User: The target is an HTH-type transcriptional regulator from Bacillota.

Target sequence: MNQKKKISLKPELQKFIENIAAIYEGYGIPRIGGRIFGLSLIFGEPLSAEDMSALLQASRSSISTNIRALMLNGWIEKVTFPGDRIDYFRFSPQAWERVLEHRKEALFPIKQIVERGQQELAEDSLEHQQLEDMKAWLDIQAHYQEEMLKAWQKHIRDKQRR

Starting minibinder: KRMSRAELKEYFRKLVELAQALANGTATDEQYADFDLPDNPKLQLALMSIGAAEMRQLFQPVIDLLDRR

A model of the two together, with the target as the first chain:
């Protein structure tokens, strides 16, 4: 436990984490959430919130808030050890599959909103046509999300046969 | 009930705002209610899975068209 407080990240790993955070900030994820995600990808062992706070030089409250969001999305998961009061967190072994499943299912509620808004527009309007294009885009995304999920599941199955 | 063009623009703008609020951890039940969906947890997961930036890119073009005359 004390040794983790003295663990520091090599400069190249710090750069990787910042690059990941910058990419996901563009998708609306707070910078610190992206740093936690990047850290969980490369560290290889479960980390406590205190470990993350020390490694990322961020407040415990900021870490806790972003851990909760990452768990809800399926990117990280909680790990507990018998006889240890501290919660640990790691990159979920099923994270890529869960993210693909969530993405596929997410397109339907958004399509319903588009359809609701489309009811208010003349069928020959530019706005109506824009919403038709958005529906087509959502349908295409849903199709390829299913194909991505199948391909990922095949990759995992093939890896496990070794 | 029907929405005017201004109300429809606001409807889509509020959706993008909700996605950003979820990313910031500040979303309210009132914001969910604006969309008359049967299940707020499903919309919450959808917006978090898609993300605020992608939601903005998706809806901004129609928001801009509704703003034109």
């Amino acid at each position: 436990m004390n040794q983790k407080k003295k663990i520091s990240l090599k400069p190249e790993l710090q750069k990787f984490i910042e690059n990941i955070a910058a990419i996901y900030e563009g998708y609306g994820i707070p910078r610190i959430g992206g740093r936690i995600f990047g850290l969980s990808l490369i560290f290889g062992e479960p980390l406590s919130a205190e470990d993350m706070s020390a490694l990322l030089q961020a407040s415990r409250s900021s870490i806790s808030t972003n851990i909760r969001a990452l768990m809800l999305n399926g990117w990280i998961e909680k790990v507990t050890f018998p006889g240890d009061r501290i919660d640990y967190f790691r990159f979920s072994p099923q994270a890529w599959e869960r993210v693909l499943e969530h993405r596929k299912e997410a397109l339907f509620p958004i399509k319903q909103i588009v359809e609701r808004g489309q009811q208010e527009l003349a069928e020959d309007s530019l706005e109506h046509q824009q919403l038709e294009d958005m529906k087509a885009w959502l349908d295409i995304q849903a199709h390829y999300q299913e194909e991505m999920l199948k391909a990922w599941q095949k990759h995992i199955r093939d890896k496990q046969r070794r | 009930k029907r929405m005017s063009r201004a109300e429809l623009k606001e409807y889509f703008r509020k959706l993008v705002e909700l996605a950003q609020a979820l990313a910031n951890g500040t979303a309210t039940d009132e914001q969910y209610a604006d969309f008359d969906l049967p299940d707020n947890p499903k919309l919450q997961l959808a917006l978090m899975s898609i993300g605020a930036a992608e939601m903005r890119q998706l809806f901004q073009p129609v928001i801009d068209l509704l703003d034109r005359r």

Reply: Every structure and binding effect discussed here is predicted, and none is measured.

User: In the binder, Leu45 and Ser49 rest against target His102, and Val62 against target Glu127, Gln130 and Leu131. Hypothetically, would L45A/S49I/V62I make binding worse or better?

Reply: Better, by prediction, so this mutant becomes the parent. Ala45 grazes target Leu72, Ile49 spans target Leu72, Asn73, His102 and Ala106, and Ile62 adds target Met134. The larger isoleucines may outweigh the loss of contacts with target Tyr27, but this mutant alone cannot assign credit.

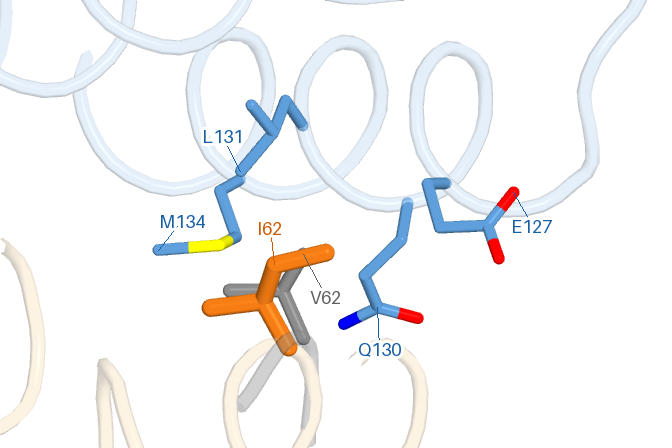
V62I beside target Glu127, Gln130, Leu131 and Met134, with the old side chain gray, the new one orange and target residues blue. Dashes in these pictures mark polar contacts in a single prediction; only those that persist from model to model count as bonds in the text.

User: Gln44, in binder helix 3, has no lasting target contact. Should I prioritize Q44E?

Reply: Yes, predicted binding rises, and this is the new parent. Glu44 forms a salt bridge with target Arg68, so the gain likely comes from pairing opposite charges.

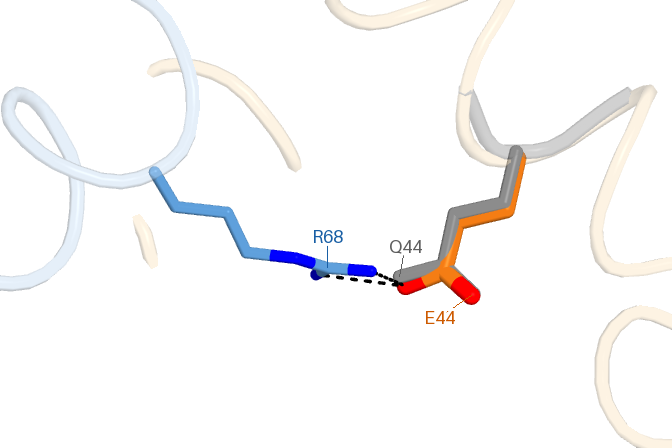
Q44E with target Arg68.

User: Asn24, in binder helix 1, only brushes target Thr65. Could you check whether N24D gives the target a stronger partner?

Reply: No, an equivalent one is predicted, and the parent stays. Asp24 also just brushes Thr65, so its charge apparently finds no partner.

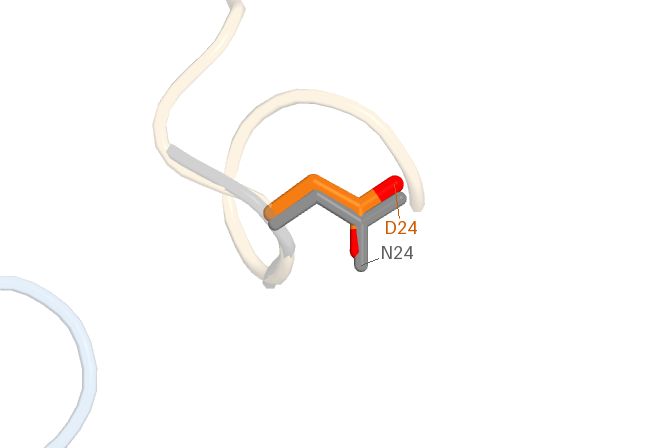
N24D, with no target residue near enough to draw.

User: Lys1, at the binder's tip, lightly touches target Glu120. Would K1D make the binder better?

Reply: Probably not; it looks unchanged in the model, so Lys1 remains. Asp1 holds no steady contact, suggesting this terminal side chain matters little.

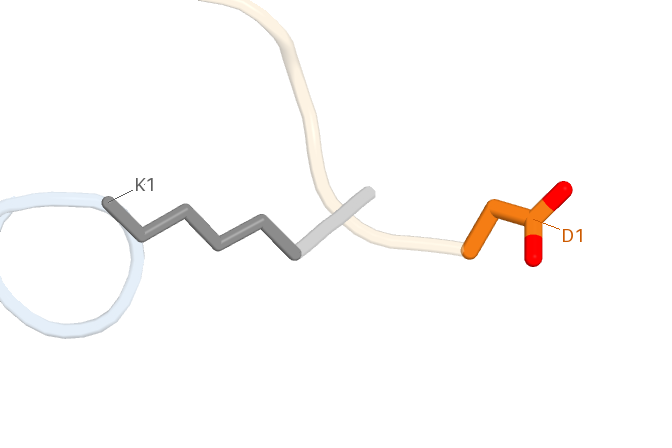
K1D, with the old binder overlaid on the new pose and no target residue near enough to draw.

User: Met48, in binder helix 3, lies against target Arg68, Ala69 and Leu72. Would M48I make binding worse or better?

Reply: Better, as computed, and Ile48 joins the parent. It keeps Ala69 and Leu72 while giving up Arg68. A compact, less flexible side chain may fit this patch at a lower cost in mobility.

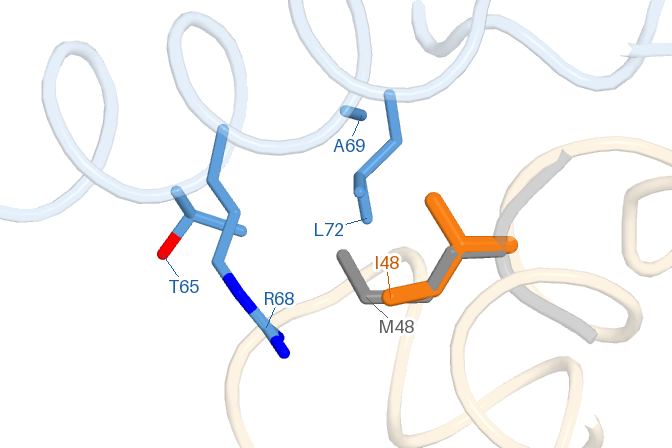
M48I with target Thr65, Arg68, Ala69 and Leu72.

User: Nearby, binder Ile50 sits against target Ala106. Should I prioritize I50A?

Reply: No, deprioritize it; predicted binding falls. Ala50 only skims target Ile110, and the salt bridge from binder Glu54 to target Arg103 disappears. A methyl group is probably too small to support the local packing.

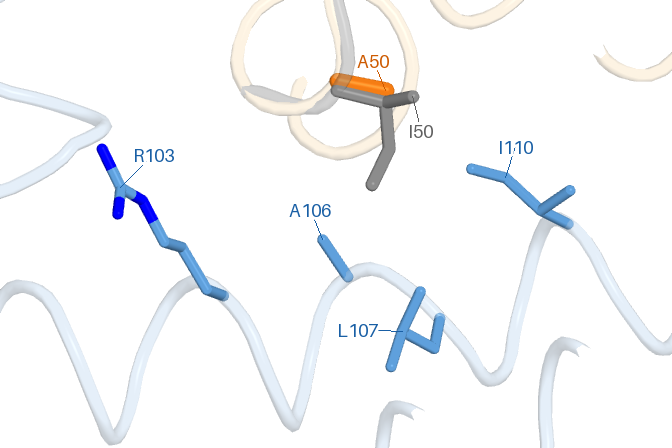
I50A with target Arg103, Ala106, Leu107 and Ile110.

User: Binder Met55 contacts target Ile110, while binder Tyr32 and Pro61 graze target Arg68 and Gln130, respectively. Does Y32H/M55R/P61I give a stronger partner than the parent?

Reply: No, a far weaker one is expected. The model cannot place this mutant reliably. Putting charged Arg55 against hydrophobic Ile110 is a plausible cause, though the other substitutions may contribute.

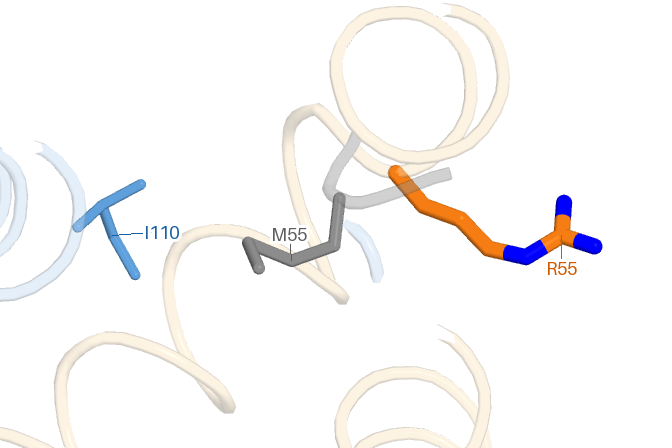
M55R with target Ile110, the mutant overlaid on the parent's pose.

User: Binder Arg2 brushes target Glu120, binder Phe12 meets target Leu131, and binder Glu54 pairs with target Arg103. Would R2D/F12L/E54M make the binder better?

Reply: Probably not; the prediction looks worse. Asp2 brings negative charge near Glu120, Leu12 only grazes target Ile113, and Met54 loses the salt bridge. Repulsion, thinner packing and the missing charge pair could each play a part.

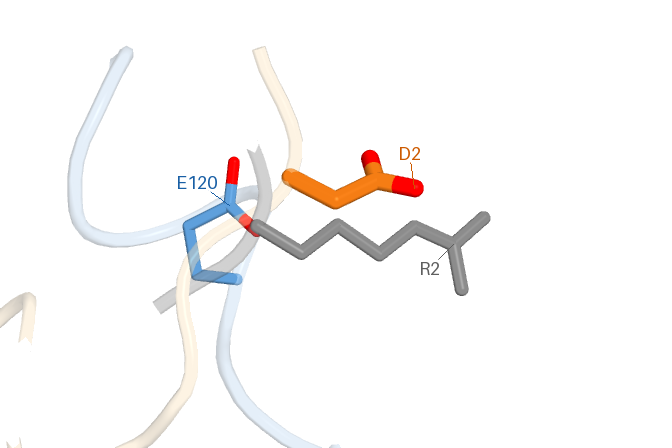
R2D with target Glu120.

User: Leu58, in binder helix 4, leans on target Leu138. Hypothetically, is binding worse or better with L58K?

Reply: Worse, in the model. Lys58 lies against target Trp137 instead, and binder Phe59, Ile62 and Leu65 each lose some contact. A charge on this hydrophobic face probably unsettles the helix's fit.

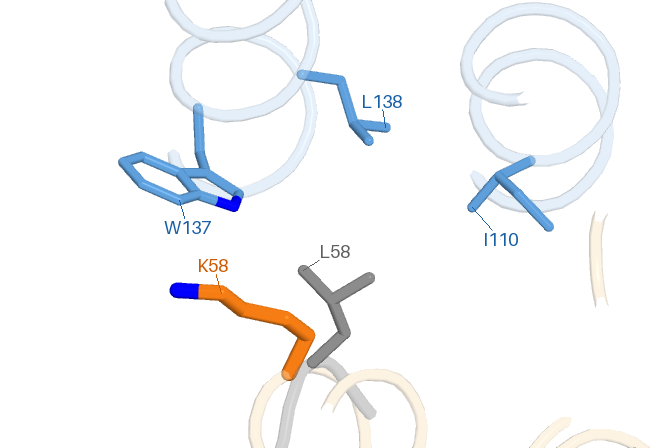
L58K with target Ile110, Trp137 and Leu138.

User: Binder Ala45 now nestles against target Leu72. Should I prioritize A45L, restoring the starting residue?

Reply: No, computed binding falls sharply. Leu45 still meets Leu72, so the contacts do not explain the drop. The extra bulk may keep helix 3 from seating closely.

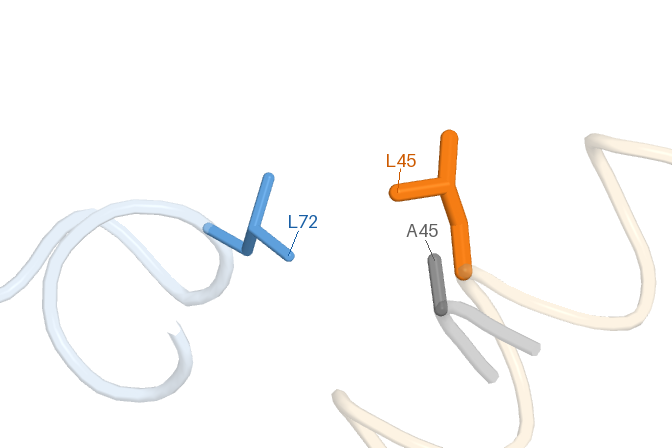
A45L with target Leu72.

User: Leu15, in binder helix 1, just reaches target Ile113. Could you check whether L15W makes a stronger partner?

Reply: No, a much weaker one is predicted. Yet Trp15 and binder Phe12 both press on Ile113, and binder Tyr11 gains target Arg116. These added contacts do not account for the loss; perhaps the large ring strains the helix arrangement.

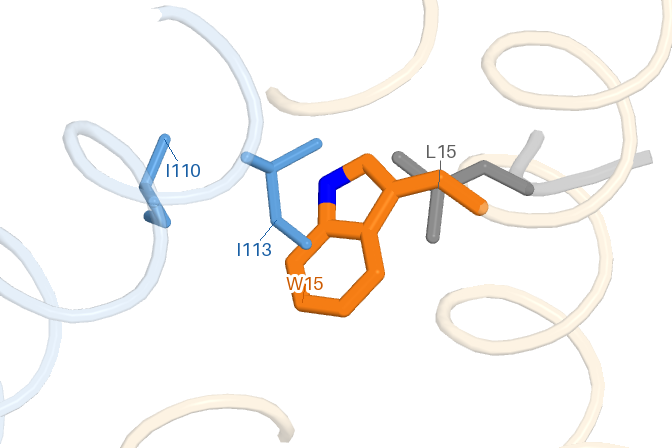
L15W with target Ile110 and Ile113.

User: Binder Ile49 spans target Leu72, Asn73, His102 and Ala106. Would reverting it with I49S make the binder better?

Reply: Probably not; it looks far worse in the prediction. Ser49 loses Leu72 and only skims target Asn73, His102, Arg103 and Ala106. Small, polar serine likely leaves this space underfilled, which suggests Ile49 contributes to the first mutant's gain.

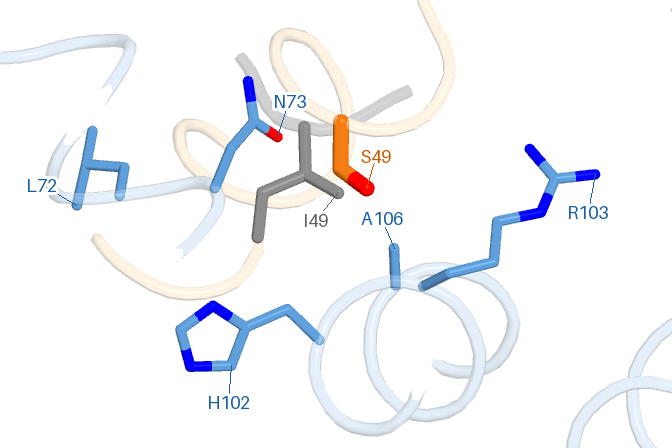
I49S with target Leu72, Asn73, His102, Arg103 and Ala106.

User: Starting from those same Ile49 contacts, would I49L make binding worse or better?

Reply: Much worse, as modelled. Leu49 keeps target Asn73, His102 and Ala106 but trades Leu72 for Arg103. Leucine matches isoleucine in size and is also hydrophobic, so shape seems decisive: branching next to the backbone may provide the fit against Leu72.

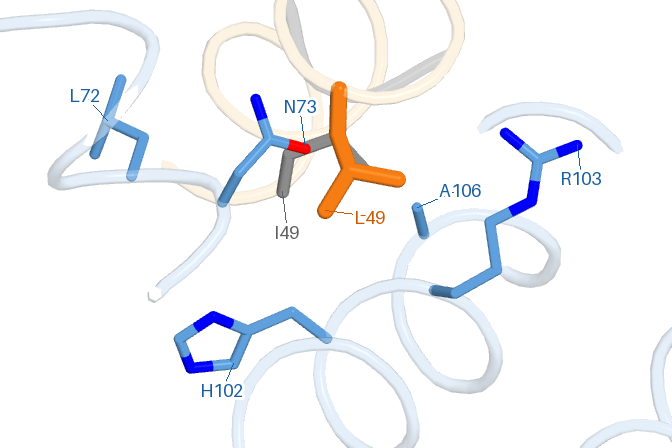
I49L with target Leu72, Asn73, His102, Arg103 and Ala106.

User: Gly25, in a binder loop, grazes target Thr65. Binder Ile49 holds the same patch, and binder Ile62 meets target Glu127, Gln130, Leu131 and Met134. Should I prioritize G25A/I49M/I62V?

Reply: No, expected binding drops steeply. Ala25 settles on Thr65 and Val62 loses Met134. Met49 gains target Arg103, but both it and binder Ile48 lose target Leu72. That echoes the other Ile49 replacements, though this mutant does not isolate the cause.

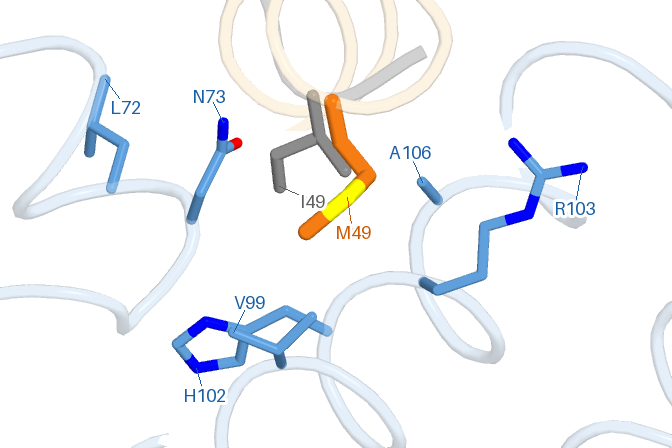
I49M with target Leu72, Asn73, Val99, His102, Arg103 and Ala106.

User: Does I62V alone, shortening the binder side chain that reaches target Met134, give a stronger partner?

Reply: No, an equivalent one by prediction, so the parent keeps Ile62. Val62 loses Met134 but retains target Glu127, Gln130 and Leu131. The extra methyl seems dispensable, which points to positions 45 and 49 for the first mutant's gain, and to I49M or G25A for the previous mutant's loss.

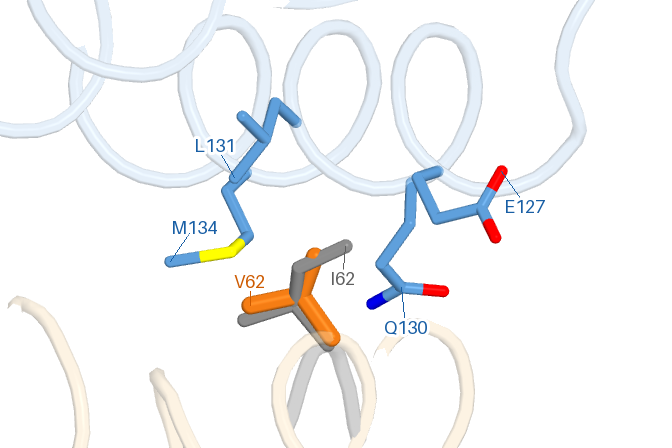
I62V with target Glu127, Gln130, Leu131 and Met134.

User: Binder Ala46 fits against target Ala106, Pro109 and Ile110. Binder Phe59 covers target Ile110, Ile113, Val114 and Met134, and binder Leu65 meets target Leu126, Glu127 and Gln130. Would A46L/F59Y/L65D make the binder better?

Reply: Probably not; it is predicted to be far worse, with no dependable bound structure. Leu46 may crowd a tight spot, Tyr59 may bury a hydroxyl, and Asp65 may repel Glu127, but their effects cannot be separated.

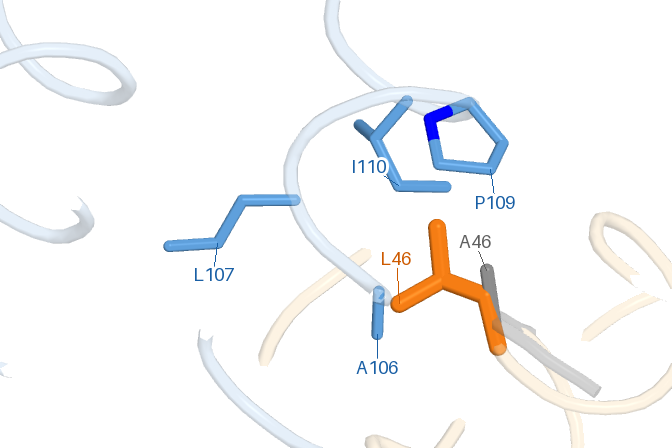
A46L with target Ala106, Leu107, Pro109 and Ile110, the mutant overlaid on the parent's pose.

User: Binder Phe12, Ile49 and Leu58 contact the target at Leu131, the patch around Leu72 and His102, and Leu138, respectively. Hypothetically, would F12N/I49N/L58F make binding worse or better?

Reply: Far worse, as computed, and the placement is too uncertain to give contacts. The asparagines remove hydrophobic surface and Phe58 adds bulk; any of these could be responsible.

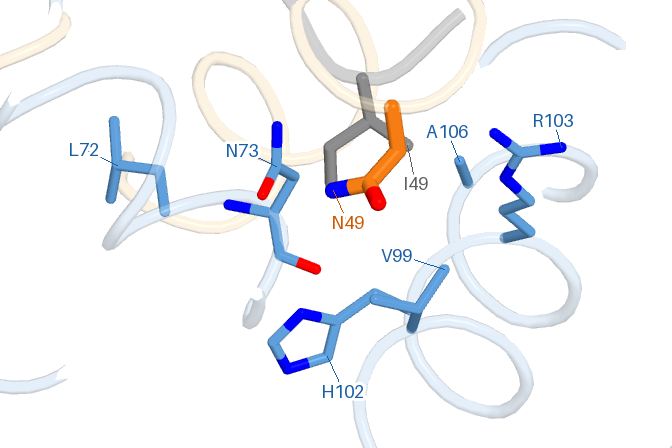
I49N with target Leu72, Asn73, Val99, His102, Arg103 and Ala106.

User: Which design comes out best?

Reply: The current parent, carrying Q44E/L45A/M48I/S49I/V62I. It is predicted to bind far better than the start, with a confidently modelled interface.

Final sequence: KRMSRAELKEYFRKLVELAQALANGTATDEQYADFDLPDNPKLEAALIIIGAAEMRQLFQPIIDLLDRR

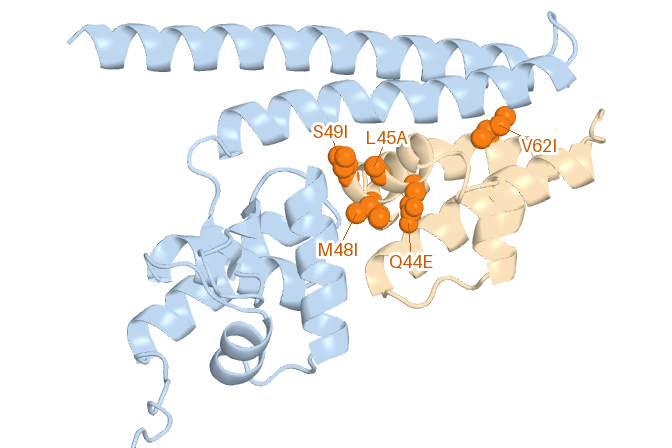
The final complex, with the target pale blue, the binder pale orange and side chains that differ from the start as orange spheres.

User: What does this target want from a binder?

Reply: The predictions favor a closely fitted hydrophobic face. On binder helix 3, that means isoleucine specifically at 49, small alanine at 45 and isoleucine at 48, all meeting target Leu72, plus isoleucine over alanine at 50. On helix 4, they favor leucine over lysine at 58 and accept isoleucine or valine at 62. Binder Phe12, Ala46, Met55, Phe59 and Leu65 also line the interface and look worth keeping, though they are changed only in combinations.

Acidic binder residues suit the target's arginines: Glu44 for Arg68 and, less certainly, Glu54 for Arg103. Aspartate at binder position 1 or 24 brings no predicted benefit. The models argue against extra bulk at 15 or 45, charge on the hydrophobic face, and even a conservative replacement of Ile49.